User: The target is a bacterial VRR-NUC domain-containing protein: MDKVQNIVRHADVSEKAIERYLCKVVKQLGGVCLKYSNPGATGYPDRVALMPAGVCLWFELKSKGRKVSKVQAIRIKELESIGHAVYVCDSKESINTVFSELRYDI

My starting binder is an antibody Fv: VH: QVQLVQSGAEVKKPGSSVKVSCKASGGTFGNAQFHWVRQAPGQGLEWIGRIIAWYDSINYNQKFKGRATITADKSTSTAYMELSSLRSEDTAVYYCARSLPGLHLGIKYWGQGTLVTVSS VL: QIQLTQSPSSLSASVGDRVTITCSASSSILNVYWYQQKPGKAPKAWIYYTNKLESGVPSRFSGSGSGTDYTLTISSLQPEDFATYYCQQAYGSLFTFGGGTKVEIK

Predicted structure:
Amino acid sequence: MDKVQNIVRHADVSEKAIERYLCKVVKQLGGVCLKYSNPGATGYPDRVALMPAGVCLWFELKSKGRKVSKVQAIRIKELESIGHAVYVCDSKESINTVFSELRYDI
Amino acid sequence: QVQLVQSGAEVKKPGSSVKVSCKASGGTFGNAQFHWVRQAPGQGLEWIGRIIAWYDSINYNQKFKGRATITADKSTSTAYMELSSLRSEDTAVYYCARSLPGLHLGIKYWGQGTLVTVSS
Amino acid sequence: QIQLTQSPSSLSASVGDRVTITCSASSSILNVYWYQQKPGKAPKAWIYYTNKLESGVPSRFSGSGSGTDYTLTISSLQPEDFATYYCQQAYGSLFTFGGGTKVEIK
């Protein structure tokens, strides 16, 4: 009972903590981190980072070790096919690595 | 930080297959595109294909479609390229290389290369 | 698919010369990436996003261009610049390399 609730609450806090960290990093870099929702089509990434110079980055945020769903994979491939970047991140470290490789100072 | 370490040189007979491995460390494995690029002696760089491990998103240069198979194993952070029906013209150094998807598609990290020699 | 044509295929120049290498795409692209390769070694990332130098690249190197026409320029050639230079583009999911330009020092 307590173990199950602690596991559930830890997972929720972990994903929300990752999301808050992404938005903090995007803001520090001069961007806007928007939540994306499409009632008519599911599986699109959770966040759109609008970076300076008109750069648009998509982020799918997962708890550590979780995989994207089949529907999410379809949406990501669609976005890639028309030239949009989508990054899957499951930790603060994975977010840092993505932005470092994009040559941002974080 | 990011390092790509490839398997050792191979000598193969015509008609056989070769599978080259590329172990990655020091970065995200799943988000990265892992490319395979070859260079025949005295020749330029030739892109074979790439994979993004999270989605099984694979693209091939049309020249190699049907002969090249690119795979990845997330549990070992290793990318693979298998080339079948080898010919003497396939003698080359095979590089693995790493980029991120999307607008930042430049290759930043290269493996040390794997010499594959195809001779009768 | 997009073809990249580099010219010249090779050149010889004296120390101190200004050297320009061109890379022409068969259709409009967003950016090119340049690599330096010395004999017996793997290529090194050299210029990204058309005109941004990778860390450690000397300031005598520059890149420019847009659309279909791109250049790499060495303002004052040095002996250590002996190498082959490759351009590369990545539009969508397909990557293309130019044929390379071998730079020899007289």

What is the site like?

Model: It spans a target strand carrying Y87 and V88, helices bearing E80, E101 and L102, and the loop residue R103. Numbering is sequential along each chain, and binder residues are labelled heavy or light. All structures and outcomes here are computed predictions, untested by experiment.

User: Heavy T28 rests on target T97, and heavy L100 on target Y87, E101 and L102. Does heavy T28I+L100S do anything to binding at all?

Model: Yes, it greatly weakens predicted binding, and no reliable pose emerges. Losing leucine's hydrophobic packing is a plausible cause, though the mutations aren't separated. The start remains the incumbent, the best design so far.

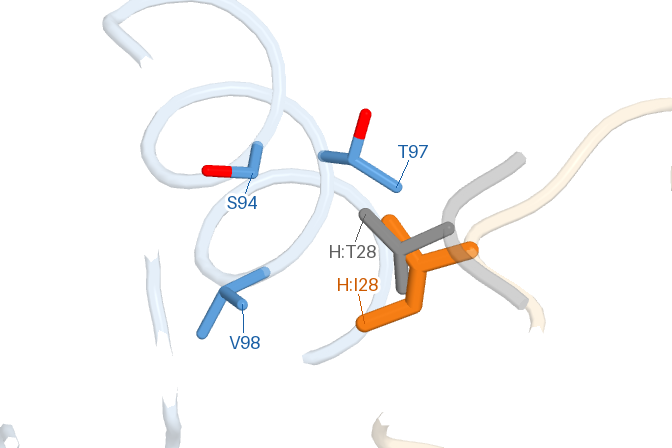
Heavy T28I beside target S94, T97 and V98, with the old side chain gray, the new one orange and target residues blue. Throughout, dashed lines are the polar contacts of just the one model drawn; the text goes by what most predictions agree on, which may be fewer bonds.

User: Heavy P101 lies against target Y87 and hydrogen-bonds to it through its own backbone. Does heavy P101D gain or lose affinity compared with the incumbent?

Model: It loses predicted affinity, and its placement is uncertain. Aspartate may be costly to shield from water beside an aromatic ring.

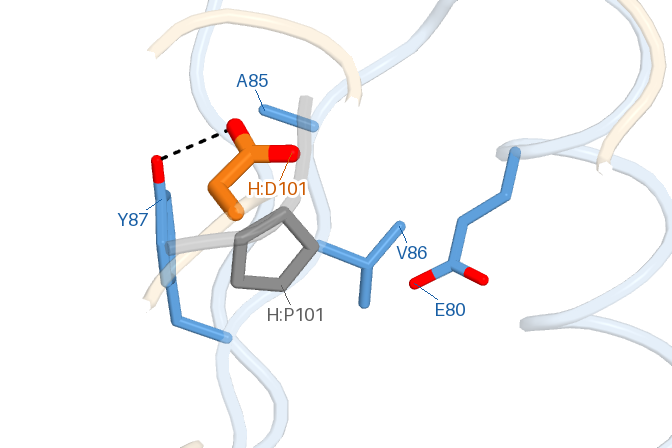
Heavy P101D near target E80, V86 and Y87.

User: Light K52 has no consistent target contact. Is light K52R worth pursuing?

Model: Not for binding, which is predicted to stay about the same. Arginine finds no steady partner either. Elsewhere, heavy L100 gains contact with target V98, and heavy K108 stops packing against target R103. The incumbent stays.

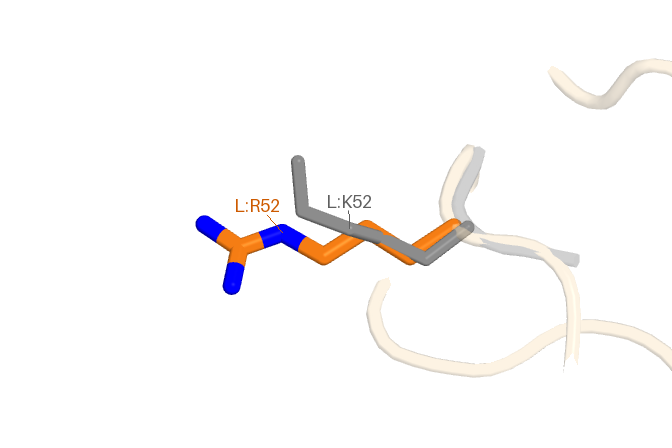
Light K52R, with no target residue close enough to draw.

User: Heavy N31 sits against target Y87 and V88, hydrogen-bonding to the V88 backbone, while light Y48 leans on target R103. Does heavy N31V + light Y48Q reduce affinity?

Model: Yes, predicted affinity falls sharply, leaving no dependable pose. Valine's side chain cannot make that hydrogen bond, and glutamine lacks tyrosine's ring; either loss could matter.

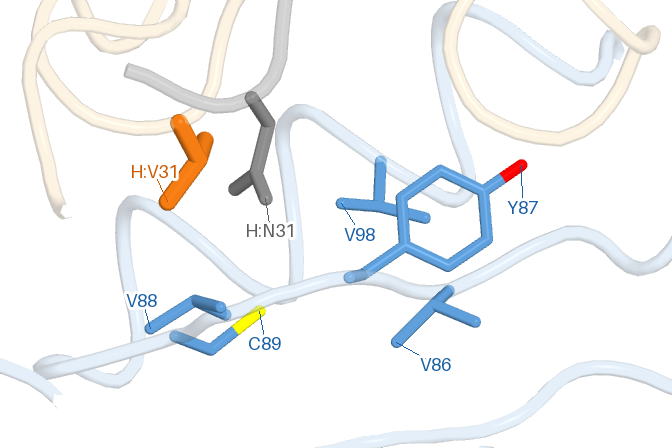
Heavy N31V beside target Y87, V88 and C89.

User: Heavy L100R + light Y49F replaces the leucine on target Y87, E101 and L102, and a tyrosine grazing L102. Does it help, hurt, or make no difference?

Model: It hurts predicted binding badly, and the complex is poorly defined. Despite target E101 nearby, this largely hydrophobic patch probably disfavors a charge, though the light mutation may contribute.

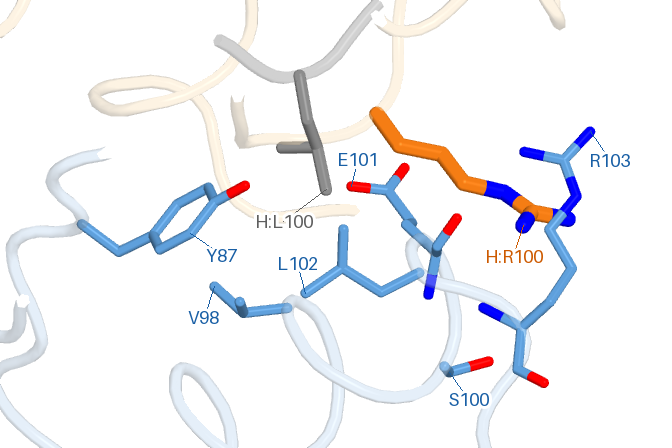
Heavy L100R, laid onto the incumbent's pose, near target Y87, E101 and L102.

User: Heavy P101 contacts target Y87, and heavy G102 just brushes target H84 and A85. Does heavy P101A+G102E affect binding at all?

Model: Yes, it weakens modelled binding, with no trustworthy pose. Glutamate may crowd the target or restrict a loop that needs glycine, but this trial alone cannot assign blame.

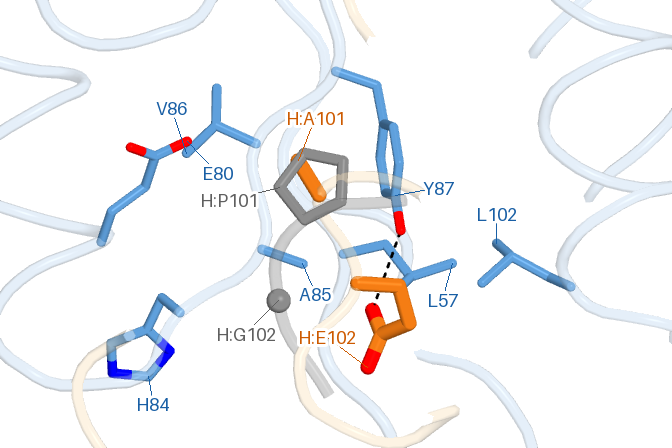
Heavy P101A+G102E near target H84, A85 and Y87.

User: Heavy I52 grazes target E80, and heavy L100 covers target Y87, E101 and L102. Does heavy I52M+L100F gain or lose affinity?

Model: Neither; predicted affinity is roughly conserved, so the incumbent stays. Methionine still only skims target E80, while phenylalanine keeps leucine's contacts and adds target V98. The patch seems to accept a larger hydrophobic group.

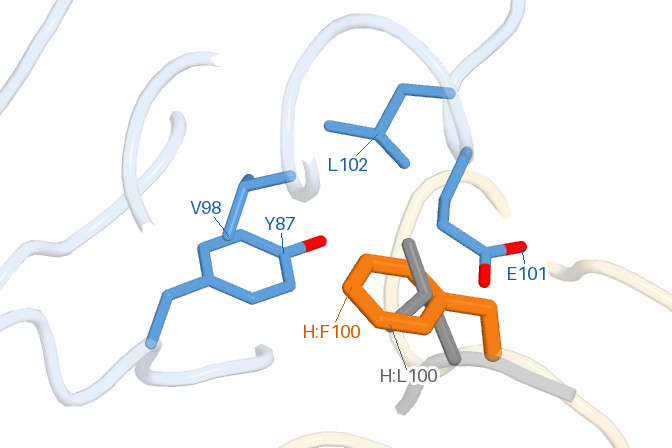
Heavy L100F among target Y87, V98, E101 and L102.

User: Is heavy P101A alone, replacing the proline against target Y87, worth pursuing?

Model: Not for binding; the prediction is essentially unchanged, and proline stays. Alanine loses the packing but keeps the backbone hydrogen bond to target Y87, so the proline ring appears dispensable. That points to heavy G102E as the liability in the earlier pair.

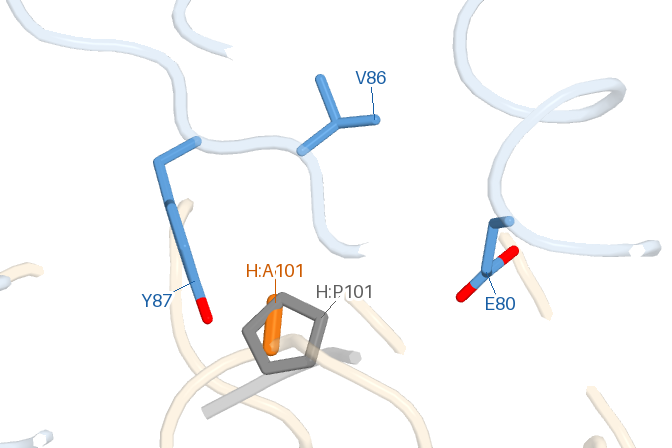
Heavy P101A near target E80, V86 and Y87.

User: Heavy L103 lightly touches target V55, G83 and A85, and heavy L105 has no steady contact. Does heavy L103P+L105M reduce affinity?

Model: No, it raises predicted affinity, and this variant becomes the incumbent. Proline settles against target G83, H84 and A85, and methionine reaches target L102. Proline may stiffen CDR-H3 while flexible methionine extends the hydrophobic contact, but their shares are unknown.

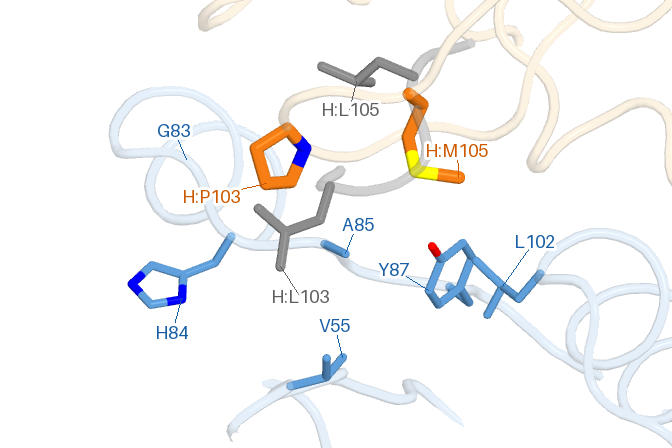
Heavy L103P+L105M with target G83, H84, A85 and L102.

User: Heavy L100 still lies on target Y87, E101 and L102. Rate heavy L100K: helps, hurts, or neutral?

Model: It hurts predicted binding severely, and no credible pose remains. This mutation isolates the position. Together with the serine, arginine and phenylalanine variants, it suggests a need for uncharged hydrophobic bulk.

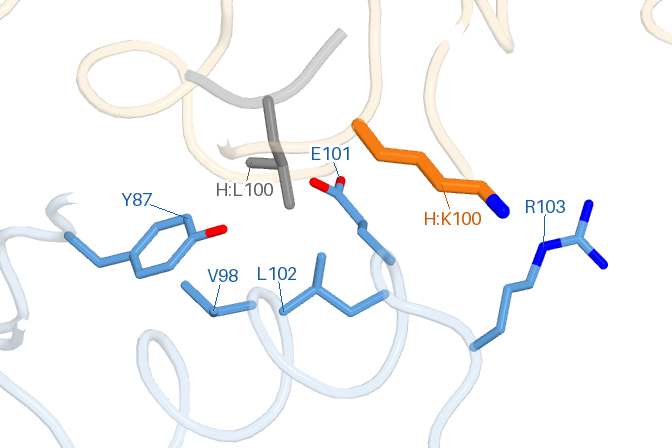
Heavy L100K among target Y87, V98, E101 and L102.

User: Heavy P101 meets target Y87, and heavy P103 meets target G83, H84 and A85. Does heavy P101F+P103D do anything to binding?

Model: Yes, computed binding is far weaker, with no settled placement. Phenylalanine may be too large where proline and alanine fit, and aspartate may suit the mostly nonpolar surface poorly.

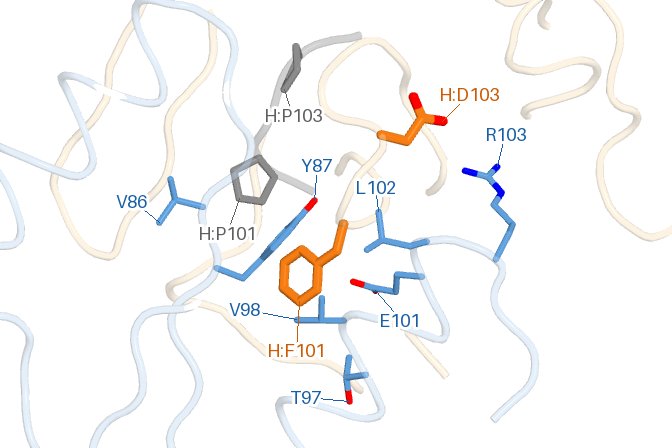
Heavy P101F+P103D, laid onto the incumbent's pose, with target V86, Y87 and L102.

User: Heavy T28 now touches target S94 and T97, while heavy Q33 has no regular partner. Does heavy T28S+Q33A gain or lose affinity?

Model: It is predicted to lose affinity. Serine scarcely reaches target T97, and alanine makes no steady contact. Threonine's methyl group may provide useful packing, or glutamine may support the loops indirectly.

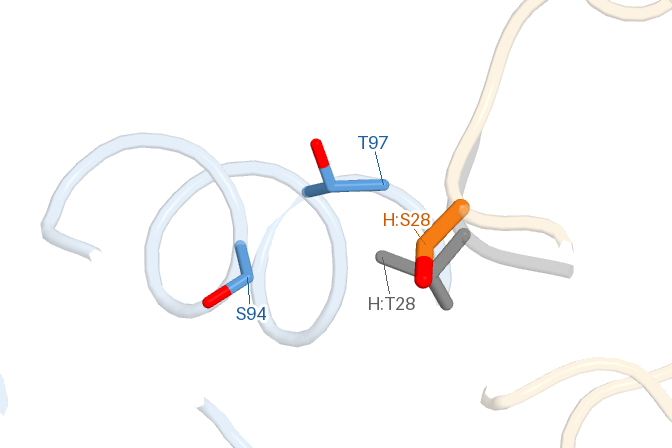
Heavy T28S beside target S94 and T97.

User: Heavy S57 hydrogen-bonds to target E80, and heavy M105 rests on target L102. Is heavy S57G+M105V worth pursuing?

Model: No, it is expected to bind worse. Glycine loses the hydrogen bond, valine still touches target L102, and heavy P103 loses its packing against target A85. The missing hydroxyl or a shifted CDR-H3 could be responsible.

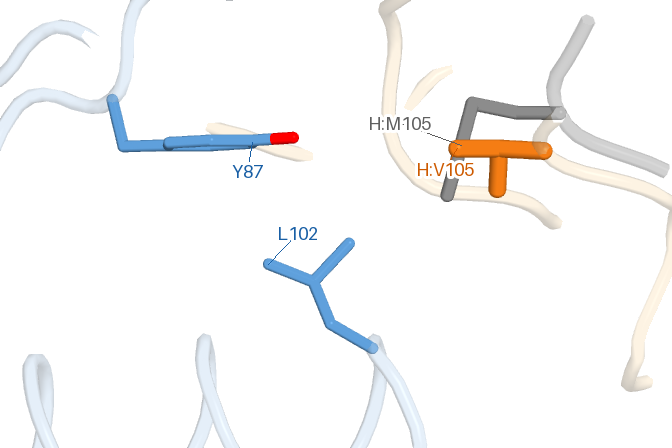
Heavy M105V near target Y87 and L102.

User: Light Y48, in the framework, lies against target R103, and light S93 has no stable contact. Does light Y48I+S93N reduce affinity?

Model: No, modelled affinity rises, and both mutations join the incumbent. Isoleucine only grazes target R103, but asparagine packs against target E80 and hydrogen-bonds to its backbone. Heavy Y55 picks up target V88, heavy P103 trades target G83 and H84 for V55, and heavy T28 leaves target S94. The added hydrogen bond is a plausible reason, though neither mutation is tried alone.

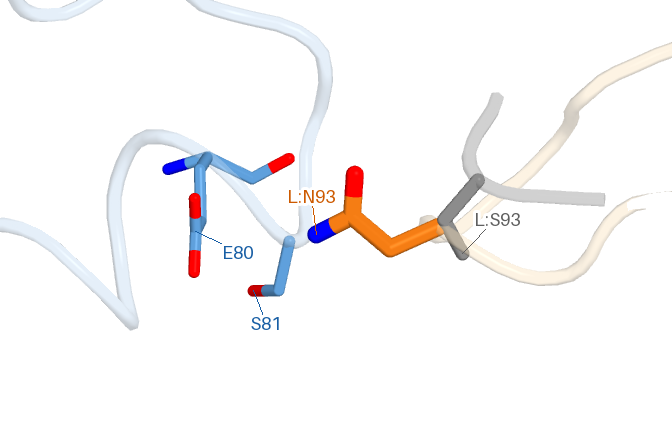
Light S93N beside target E80 and S81.

User: Heavy T28 now only skims target T97 and E101. Rate heavy T28D: helps, hurts, or neutral?

Model: It helps predicted binding and is carried forward. The aspartate's backbone hydrogen-bonds to target E101, heavy W54 gains a hydrogen bond to the target V88 backbone, and heavy Y55 packs against target K77. The loops may seat better, though the contacts don't explain why an acid is favored near a glutamate.

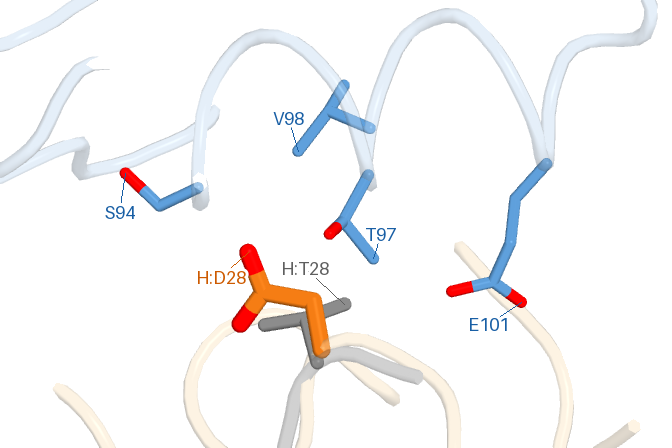
Heavy T28D near target S94, T97 and E101.

User: Heavy D28 has that backbone bond to target E101, and heavy M105 contacts target L102. Does heavy D28K+M105L change binding at all?

Model: Yes, predicted binding is much weaker, with no reliable pose, so the incumbent stands. Lysine could make the same backbone bond, so the charge reversal may act indirectly. Leucine at heavy 105 lacks steady contact in the starting design and may give up target L102 here.

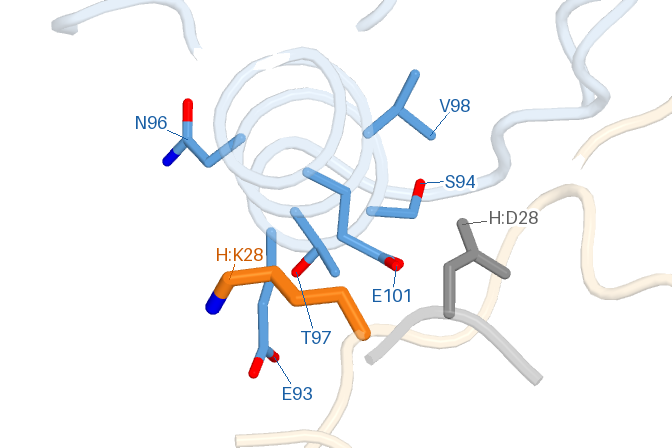
Heavy D28K, laid onto the incumbent's pose, near target S94, T97 and E101.

User: Which design ranks best overall?

Model: The one with heavy T28D+L103P+L105M and light Y48I+S93N, predicted to bind far better than the start: VH: QVQLVQSGAEVKKPGSSVKVSCKASGGDFGNAQFHWVRQAPGQGLEWIGRIIAWYDSINYNQKFKGRATITADKSTSTAYMELSSLRSEDTAVYYCARSLPGPHMGIKYWGQGTLVTVSS VL: QIQLTQSPSSLSASVGDRVTITCSASSSILNVYWYQQKPGKAPKAWIIYTNKLESGVPSRFSGSGSGTDYTLTISSLQPEDFATYYCQQAYGNLFTFGGGTKVEIK

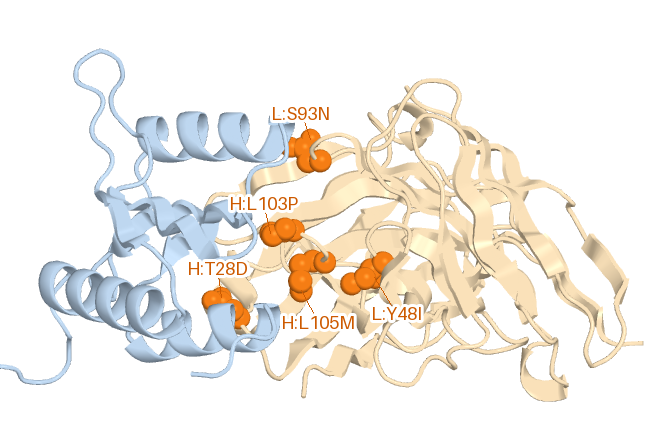
The whole final complex, target pale blue and binder pale orange, with side chains that differ from the start as orange spheres.

User: What does this target want from a binder?

Model: The predictions favor a hydrophobic center surrounded by polar contacts. In the confidently modelled final interface, heavy L100 covers target Y87, E101 and L102; phenylalanine also appears tolerated there. Heavy M105 adds packing on target L102, heavy P103 on target V55 and L57, and aromatic heavy W54 and Y55 on target V88. Heavy 101 suits a small uncharged residue, proline or alanine, with its backbone bonded to target Y87.

Around that center, heavy N31 and W54 hydrogen-bond to the target V88 backbone, heavy S57 to target E80, and the heavy D28 backbone to target E101. Light N93 ends up against target S81. Salt bridges pair heavy R50 with target E80, heavy R98 with target E101, and light E54 with target R103.

The predictions argue most directly against lysine at heavy 100 and aspartate at heavy 101, and by inference against glutamate at heavy 102. With less certainty, because the mutations come in pairs, they disfavor serine or arginine at heavy 100, bulk at heavy 101, an acid at heavy 103, lysine at heavy 28, and removing the hydrogen-bonding side chains of heavy N31 and S57.